Scientist: The target is a DUF309 domain-containing protein from a Deltaproteobacteria bacterium, or possibly one domain of it: MSAPLPLQASDVAARLPQWPLPAVRYIPGRSPHPKTLPPEPTPELPAASAWWDDARFLRGLDLFDAQYYWEAHEVWESLWLELPRAEAPARLIQGLIQGAAAVVKRQQGDRTASASLTRAALARLDEAASAAAGQPGGLNLPALRAAMVSFGAGEPVWPHSRGAAP

The starting design is an 86-residue minibinder: MRRRAYFRLRRGLLSGRGAAFRRLRGALAFDVPLEDYVEALRELKAEPDGLTRDEALDALDDFAELMDMPDEEYEARRRAILEVYR

Predicted complex (target, then binder):
Amino acid sequence: MSAPLPLQASDVAARLPQWPLPAVRYIPGRSPHPKTLPPEPTPELPAASAWWDDARFLRGLDLFDAQYYWEAHEVWESLWLELPRAEAPARLIQGLIQGAAAVVKRQQGDRTASASLTRAALARLDEAASAAAGQPGGLNLPALRAAMVSFGAGEPVWPHSRGAAP
Amino acid sequence: MRRRAYFRLRRGLLSGRGAAFRRLRGALAFDVPLEDYVEALRELKAEPDGLTRDEALDALDDFAELMDMPDEEYEARRRAILEVYR
């Protein structure tokens, strides 16, 4: 009996399939800055009636799940700036930003900054878990939290909206 | 109505503030040395549509809140803004 076929790199369907991933992931200091690459078109996206349908939230999750951590945190920052800071959605988005930034700092070799951002991210995800009633955008907070703990401990784990990427 | 109106009003207020944040944030990168921060401030101030002191202070406050910036680092960066815009 042959070994089972390997799973795809991501089993999660894209939330915004009309908006393809960038051609190249940006890792500061290791890859070309996006401004040096040809601009990629942004498709027309439906207007959001709530933050969990906002294209920036959903795009950030698609980027995060495909290990575009720099790009995820940037798109989430634009959303975070528009949300009321004291409310749970802003704290959730902040935790996601900090988690993505922790990975970027690890990729840059800055373990001190990575550890600090990991602790901050875990605190914000714990706050969000206390307030969250569902899985906005398919985000599994307990699984993501567990992956962030493993990541922070130095395990070879890449955080993903549903836990850890293979 | 009030929460949805607040969200829309904050979105409108943040459009210019978001631009200032991105101008300064892109130059800062995570954990940027203070001297590089000062250089970036001077460059952004000198541009034709130069970054104002209030925009720089607002962007610092947003970034510090977003990243849980230690108080000592925040105060050093705030002082640097005030020095550049004396």

How does it sit?

Colleague: The structures and binding effects here all come from computation, not measurement. In the binder's first helix, Leu14 and Phe21 rest on target Leu81, while Arg25 pairs with target Glu77. Its loop residue Phe30 meets target His73 and Lys105. From the third helix, Leu66 and Met67 lie against target Trp80, Ile97 and Leu117, flanked by salt bridges from binder Asp62 and Glu65 to target Arg85, and from binder Asp68 to target Arg124.

Scientist: Should the binder do worse with M67R and D68N?

Colleague: Yes, it is predicted to bind far worse. Its Met67 packs on target Leu117, and its Asp68 bonds to target Gln98 and Arg124. The replacements add charge at a greasy spot and remove it from a salt bridge. Either could hurt, but no reliable pose emerges.

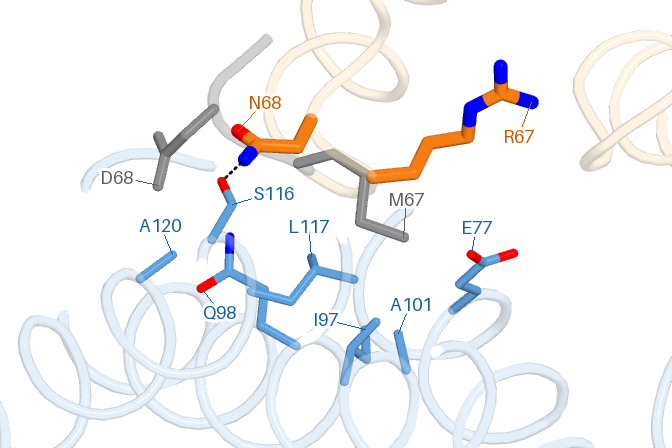
M67R and D68N near target Gln98 and Leu117, with old side chains gray, new ones orange and target residues blue. Only one of the repeated predictions is pictured each time, with dashes for its possible hydrogen bonds; some don't hold up in repeat predictions, and the text doesn't count them.

Scientist: Is binding gained or reduced with R10I and F21K?

Colleague: Neither; the prediction is about unchanged. Binder Ile10 only grazes target His33. Position 21 lets go of target Leu81, but binder Arg25 reaches it as the pose shifts, perhaps compensating. The start remains the working design.

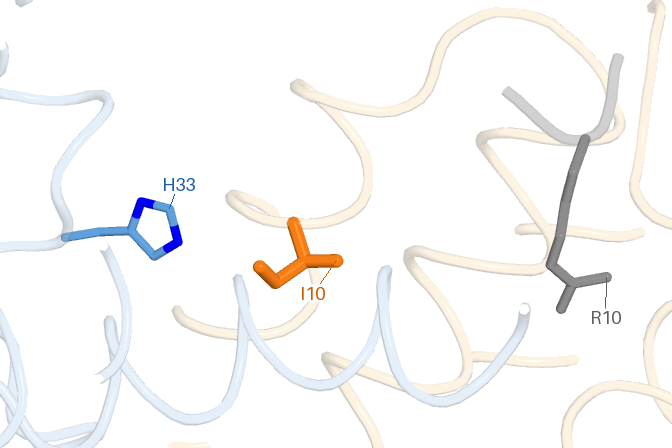
R10I near target His33, with the old binder overlaid on the new pose.

Scientist: With R22D, R25I and M67A, does it hold on as well?

Colleague: No, far less well in the model, which finds no dependable pose. Binder Arg22 contributes little, but isoleucine cannot reproduce Arg25's bonds to target His73 and Glu77, and alanine offers target Leu117 less surface. The blame cannot be divided.

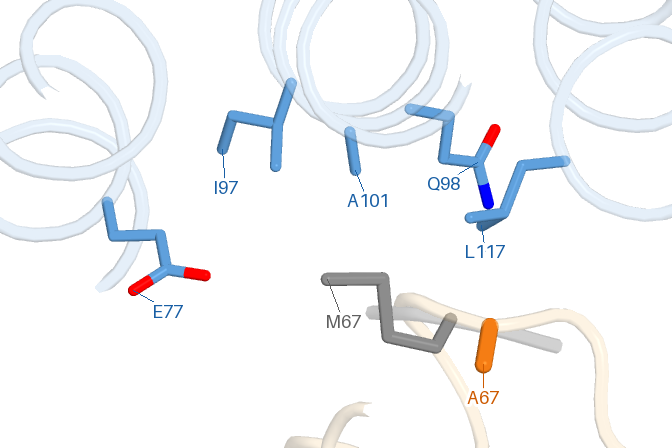
M67A near target Ile97, Ala101 and Leu117.

Scientist: What is the impact of L9T, L13A and P33T?

Colleague: Positive, by prediction, so this becomes the working design. None of the old residues has a steady contact, and the new Thr9 and Ala13 merely brush target Glu82. The pose shifts, bringing binder Tyr6 onto target Trp51 and Asp54, so the benefit may be indirect.

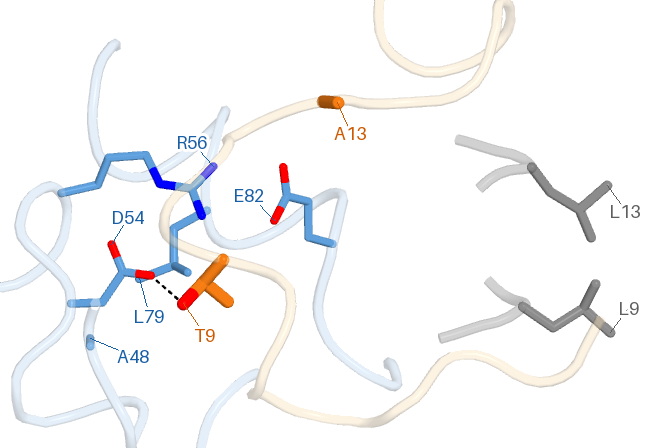
L9T and L13A near target Asp54, Arg56 and Glu82, with the old binder overlaid.

Scientist: Would R3L, Y6M and F21M mature affinity?

Colleague: No, they erode predicted affinity. Binder position 3 stays uninvolved, but neither methionine keeps its predecessor's packing: Tyr6's around target Trp51, or Phe21's on target Glu77 and Leu81. Losing the former may matter more, since position 21 tolerates lysine in an earlier step.

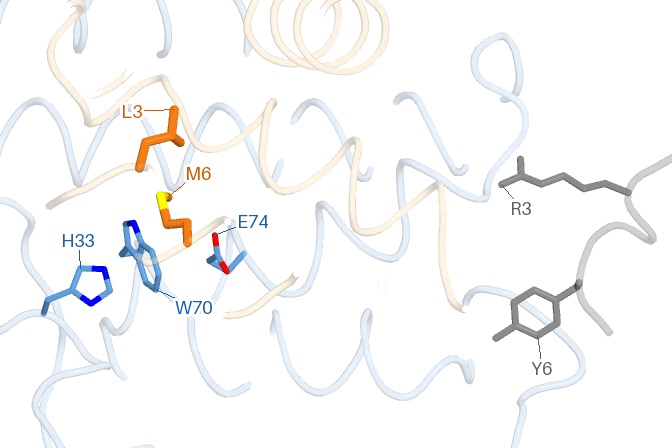
Y6M and R3L with target His33, Trp70 and Glu74, and the old binder overlaid.

Scientist: Are D31A, D62Y and F63H bad news?

Colleague: No, the prediction is good news, and all enter the working design. In a different pose, binder position 62 trades its salt bridge with target Arg85 for a tyrosine that packs on target Trp80 and Leu81 and hydrogen-bonds to Glu77. A ring tipped with a hydroxyl suits that mixed surface. Binder Ala31 gains a backbone bond to target Lys105, while His63 has no steady partner. Credit stays with the group.

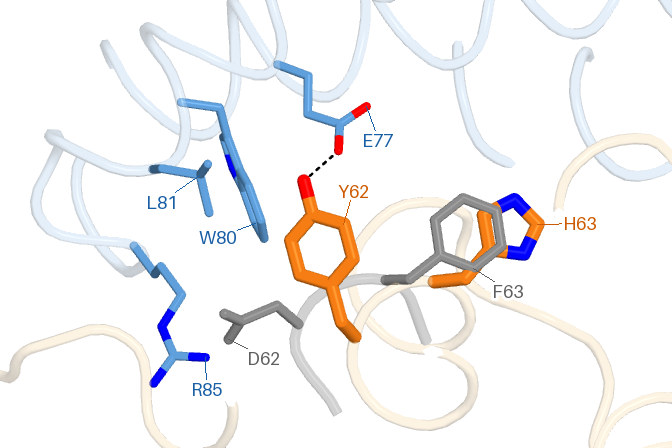
D62Y and F63H near target Glu77, Trp80, Leu81 and Arg85.

Scientist: Should Y6F, R8M and D68P bind worse than the working design?

Colleague: Yes, far worse, as computed. Binder positions 6 and 8 have no steady contacts in this pose, making Asp68 the likelier cause. Proline loses its hydrogen bond to target Gln98 and salt bridge with Arg124, and constrains the backbone. Binder Ala31 and Val32 also lose contacts.

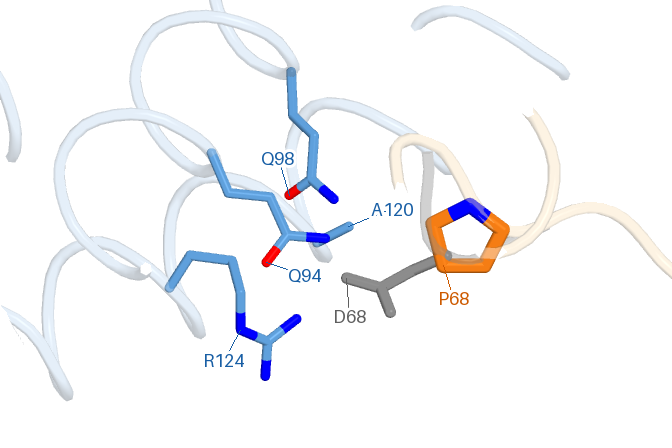
D68P near target Gln98, Ala120 and Arg124.

Scientist: Do F7Y and E65D gain or reduce binding?

Colleague: Neither, the model suggests, and they are not kept. Binder position 7 loses only a faint touch on target Leu81. The shorter Asp65 leaves target Trp80 but retains the salt bridge to Arg85 and backbone bond to Gln94, so charge may matter more than length.

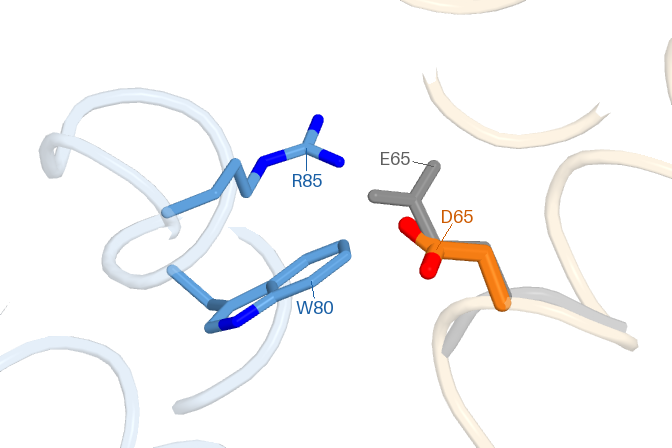
E65D beside target Trp80 and Arg85.

Scientist: Does it still hold on with A5R, L28A and V32N?

Colleague: Less well, by prediction. Binder positions 5 and 28 have little or no contact. Its loop residue Val32 packs on target Gln108 and Asp110; asparagine hydrogen-bonds to the former but leaves the latter. The new bond apparently does not offset the other changes.

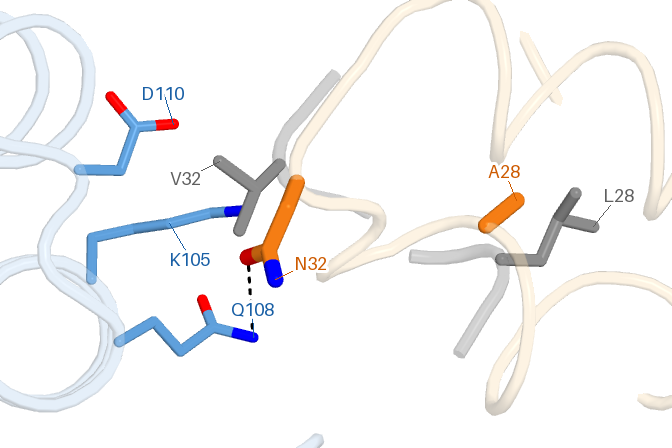
V32N and L28A near target Lys105, Gln108 and Asp110.

Scientist: How would you describe the impact of A19P, L24A and Y62D?

Colleague: Negative, the model says. Binder Asp62 recovers the salt bridge with target Arg85 but gives up tyrosine's hold on target Glu77 and Trp80. That supports the ring, although proline could also disturb the binder's first helix, where neither replaced position has a steady contact.

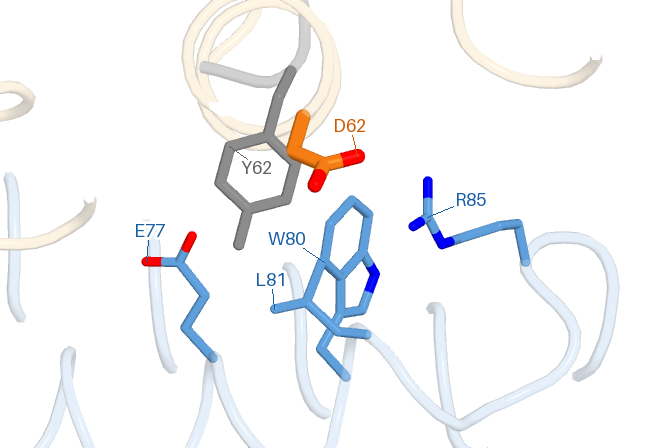
Y62D near target Glu77, Trp80, Leu81 and Arg85.

Scientist: Are F30H, E65D and M67D affinity-maturing?

Colleague: No, predicted affinity falls sharply, with no trustworthy pose. Binder Phe30 nestles among target Pro28, Trp70, His73, Ala101, Val104 and Lys105, and binder Met67 covers target Ile97, Ala101 and Leu117. Polar replacements probably suit neither site. E65D, tolerated earlier, is less suspect.

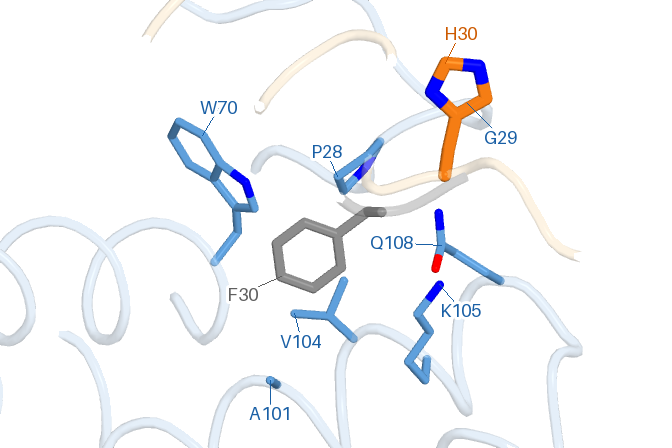
F30H among target Pro28, Trp70 and Val104, with the variant laid onto the earlier pose.

Scientist: Is it bad news to make M1L, L66N and M67H?

Colleague: Yes, very bad in the prediction. Binder position 1 stays uninvolved, but the pose changes. Asn66 loses leucine's backbone bond to target Gln98 and packing on Glu77, while binder His67 leaves the nonpolar patch for target His73. New hydrogen bonds seem a poor substitute for hydrophobic packing.

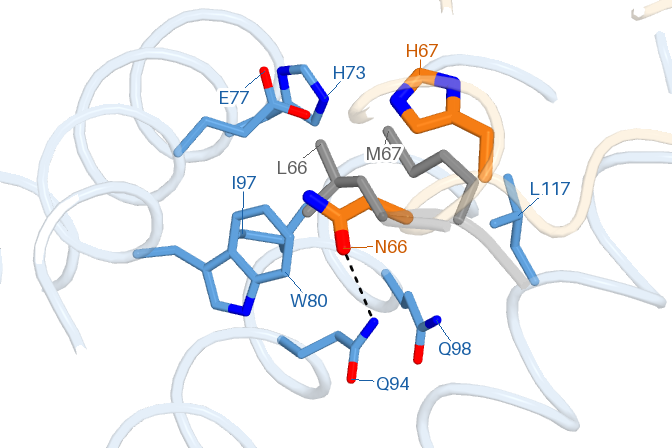
L66N and M67H near target His73, Trp80, Ile97 and Leu117.

Scientist: Should R22Y and F30L bind worse?

Colleague: Yes, a large drop is expected. Binder Tyr22 picks up target Ser78, but Leu30 keeps only target Pro28 and Trp70, losing the backbone bonds to Lys105 and Gln108. Leucine may be too small to fill the site.

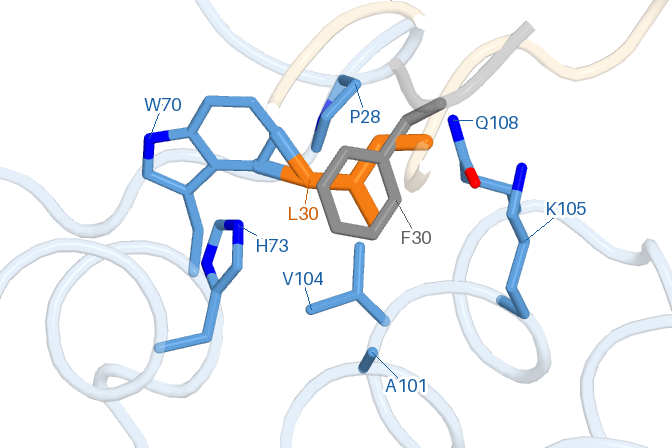
F30L among target Pro28, Trp70, Lys105 and Gln108.

Scientist: Is binding gained or reduced with R25N, Y62K and D68W?

Colleague: Greatly reduced, as modelled. Binder position 25 trades a salt bridge with target Glu74 for a hydrogen bond to Glu77. Binder Lys62 brings positive charge near target Arg85, and binder Trp68 rests on target Ser116, abandoning Gln98 and Arg124. Each could contribute.

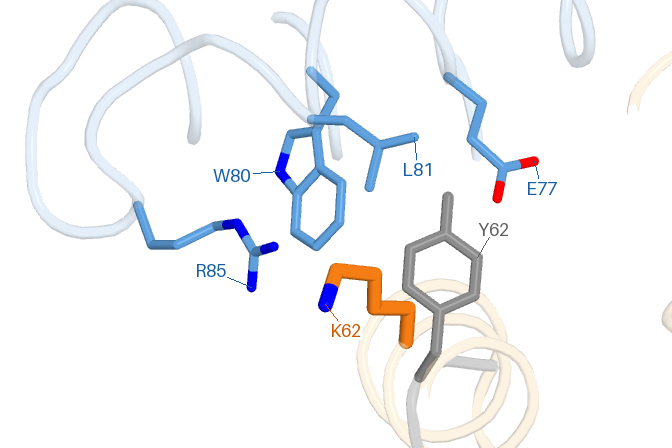
Y62K near target Trp80, Leu81 and Arg85.

Scientist: With R8E and F30L, does it hold on as before?

Colleague: No, predicted binding weakens. Binder position 8 has no steady contact either way. Leu30 here keeps target Trp70, Val104 and Lys105 but misses Pro28, His73, Ala101 and Gln108, again suggesting that the site prefers phenylalanine's broad ring.

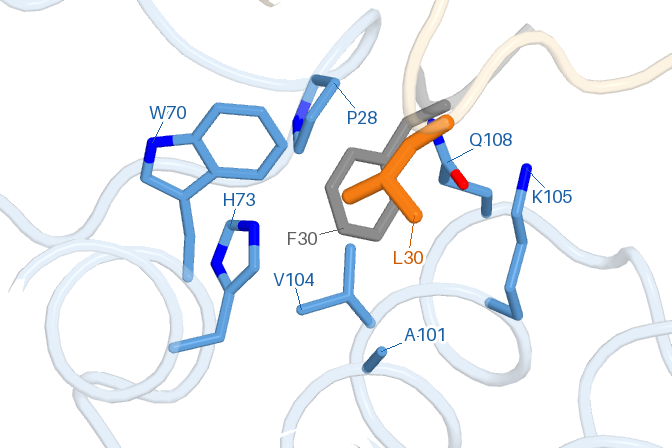
F30L among target Trp70, His73, Val104 and Lys105.

Scientist: What impact do M1D, R4I and D68T have?

Colleague: Negative, in the computed result. The binder's N-terminal replacements cost only a light touch on target Leu81. Its Thr68 hydrogen-bonds to target Gln98 and Arg124 but cannot form a salt bridge, so the missing charge is a plausible cause.

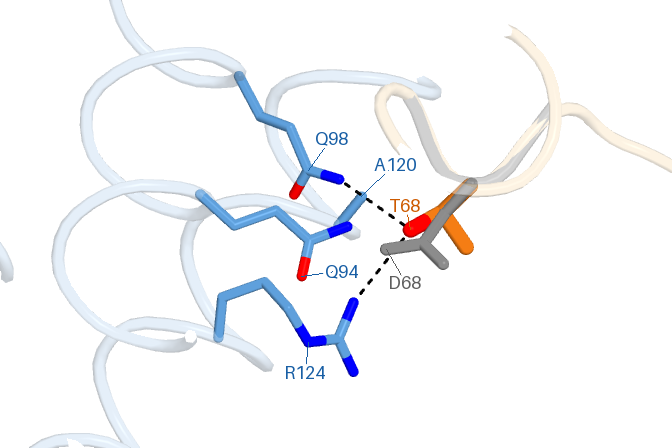
D68T near target Gln98, Ala120 and Arg124.

Scientist: Would F21Y and L24A count as affinity-maturing?

Colleague: Yes, predicted affinity improves, and both are kept. Neither position in the binder's first helix steadily contacts the target before or after. The pose shifts and some contacts disappear, including binder Arg25's with target Glu74, so the contacts do not explain the gain.

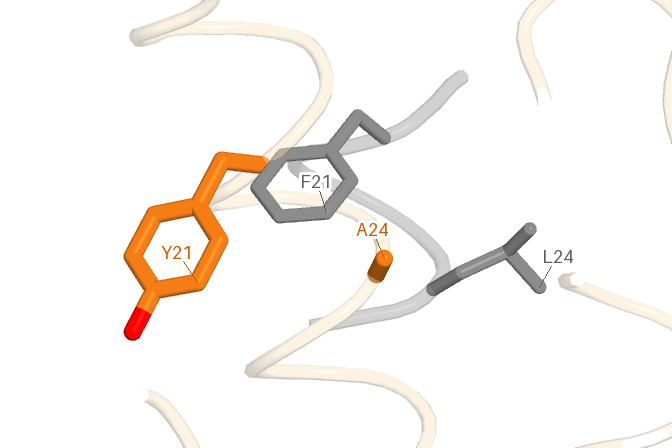
F21Y and L24A, with the old binder overlaid and no target residue close enough to draw.

Scientist: Which design comes out best overall?

Colleague: That one, carrying L9T, L13A, F21Y, L24A, D31A, P33T, D62Y and F63H. It is predicted to bind far better than the start, with a confidently modelled interface: MRRRAYFRTRRGALSGRGAAYRRARGALAFAVTLEDYVEALRELKAEPDGLTRDEALDALDYHAELMDMPDEEYEARRRAILEVYR

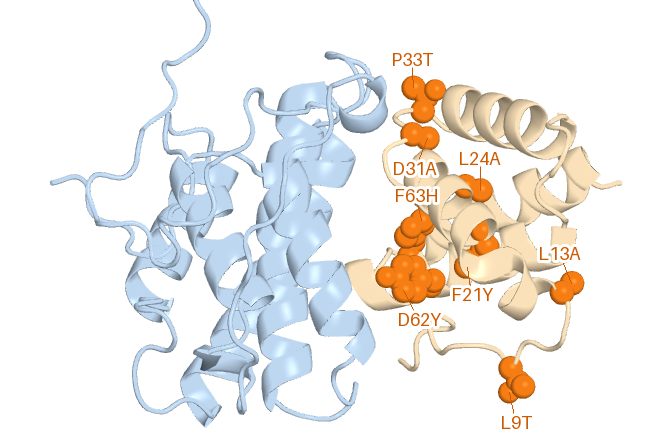
The final complex, with the target pale blue, the binder pale orange and changed side chains as orange spheres.

Scientist: So what does this target want?

Colleague: The predictions favor phenylalanine at binder position 30, against target Trp70 and Val104, with that loop's backbone bonding to target Lys105 and Gln108. They favor tyrosine at 62 and hydrophobic Leu66 and Met67 across the target surface from Leu81 and Trp80 to Ile97 and Leu117. Around these, binder Arg25 pairs with target Glu77, an acid at 65 with target Arg85, and binder Asp68 with target Arg124.

They disfavor a smaller or more polar residue at 30, charge at 62, polar side chains at 66 or 67, and losing the acid at 68. Since every step combines replacements, these preferences remain inferences.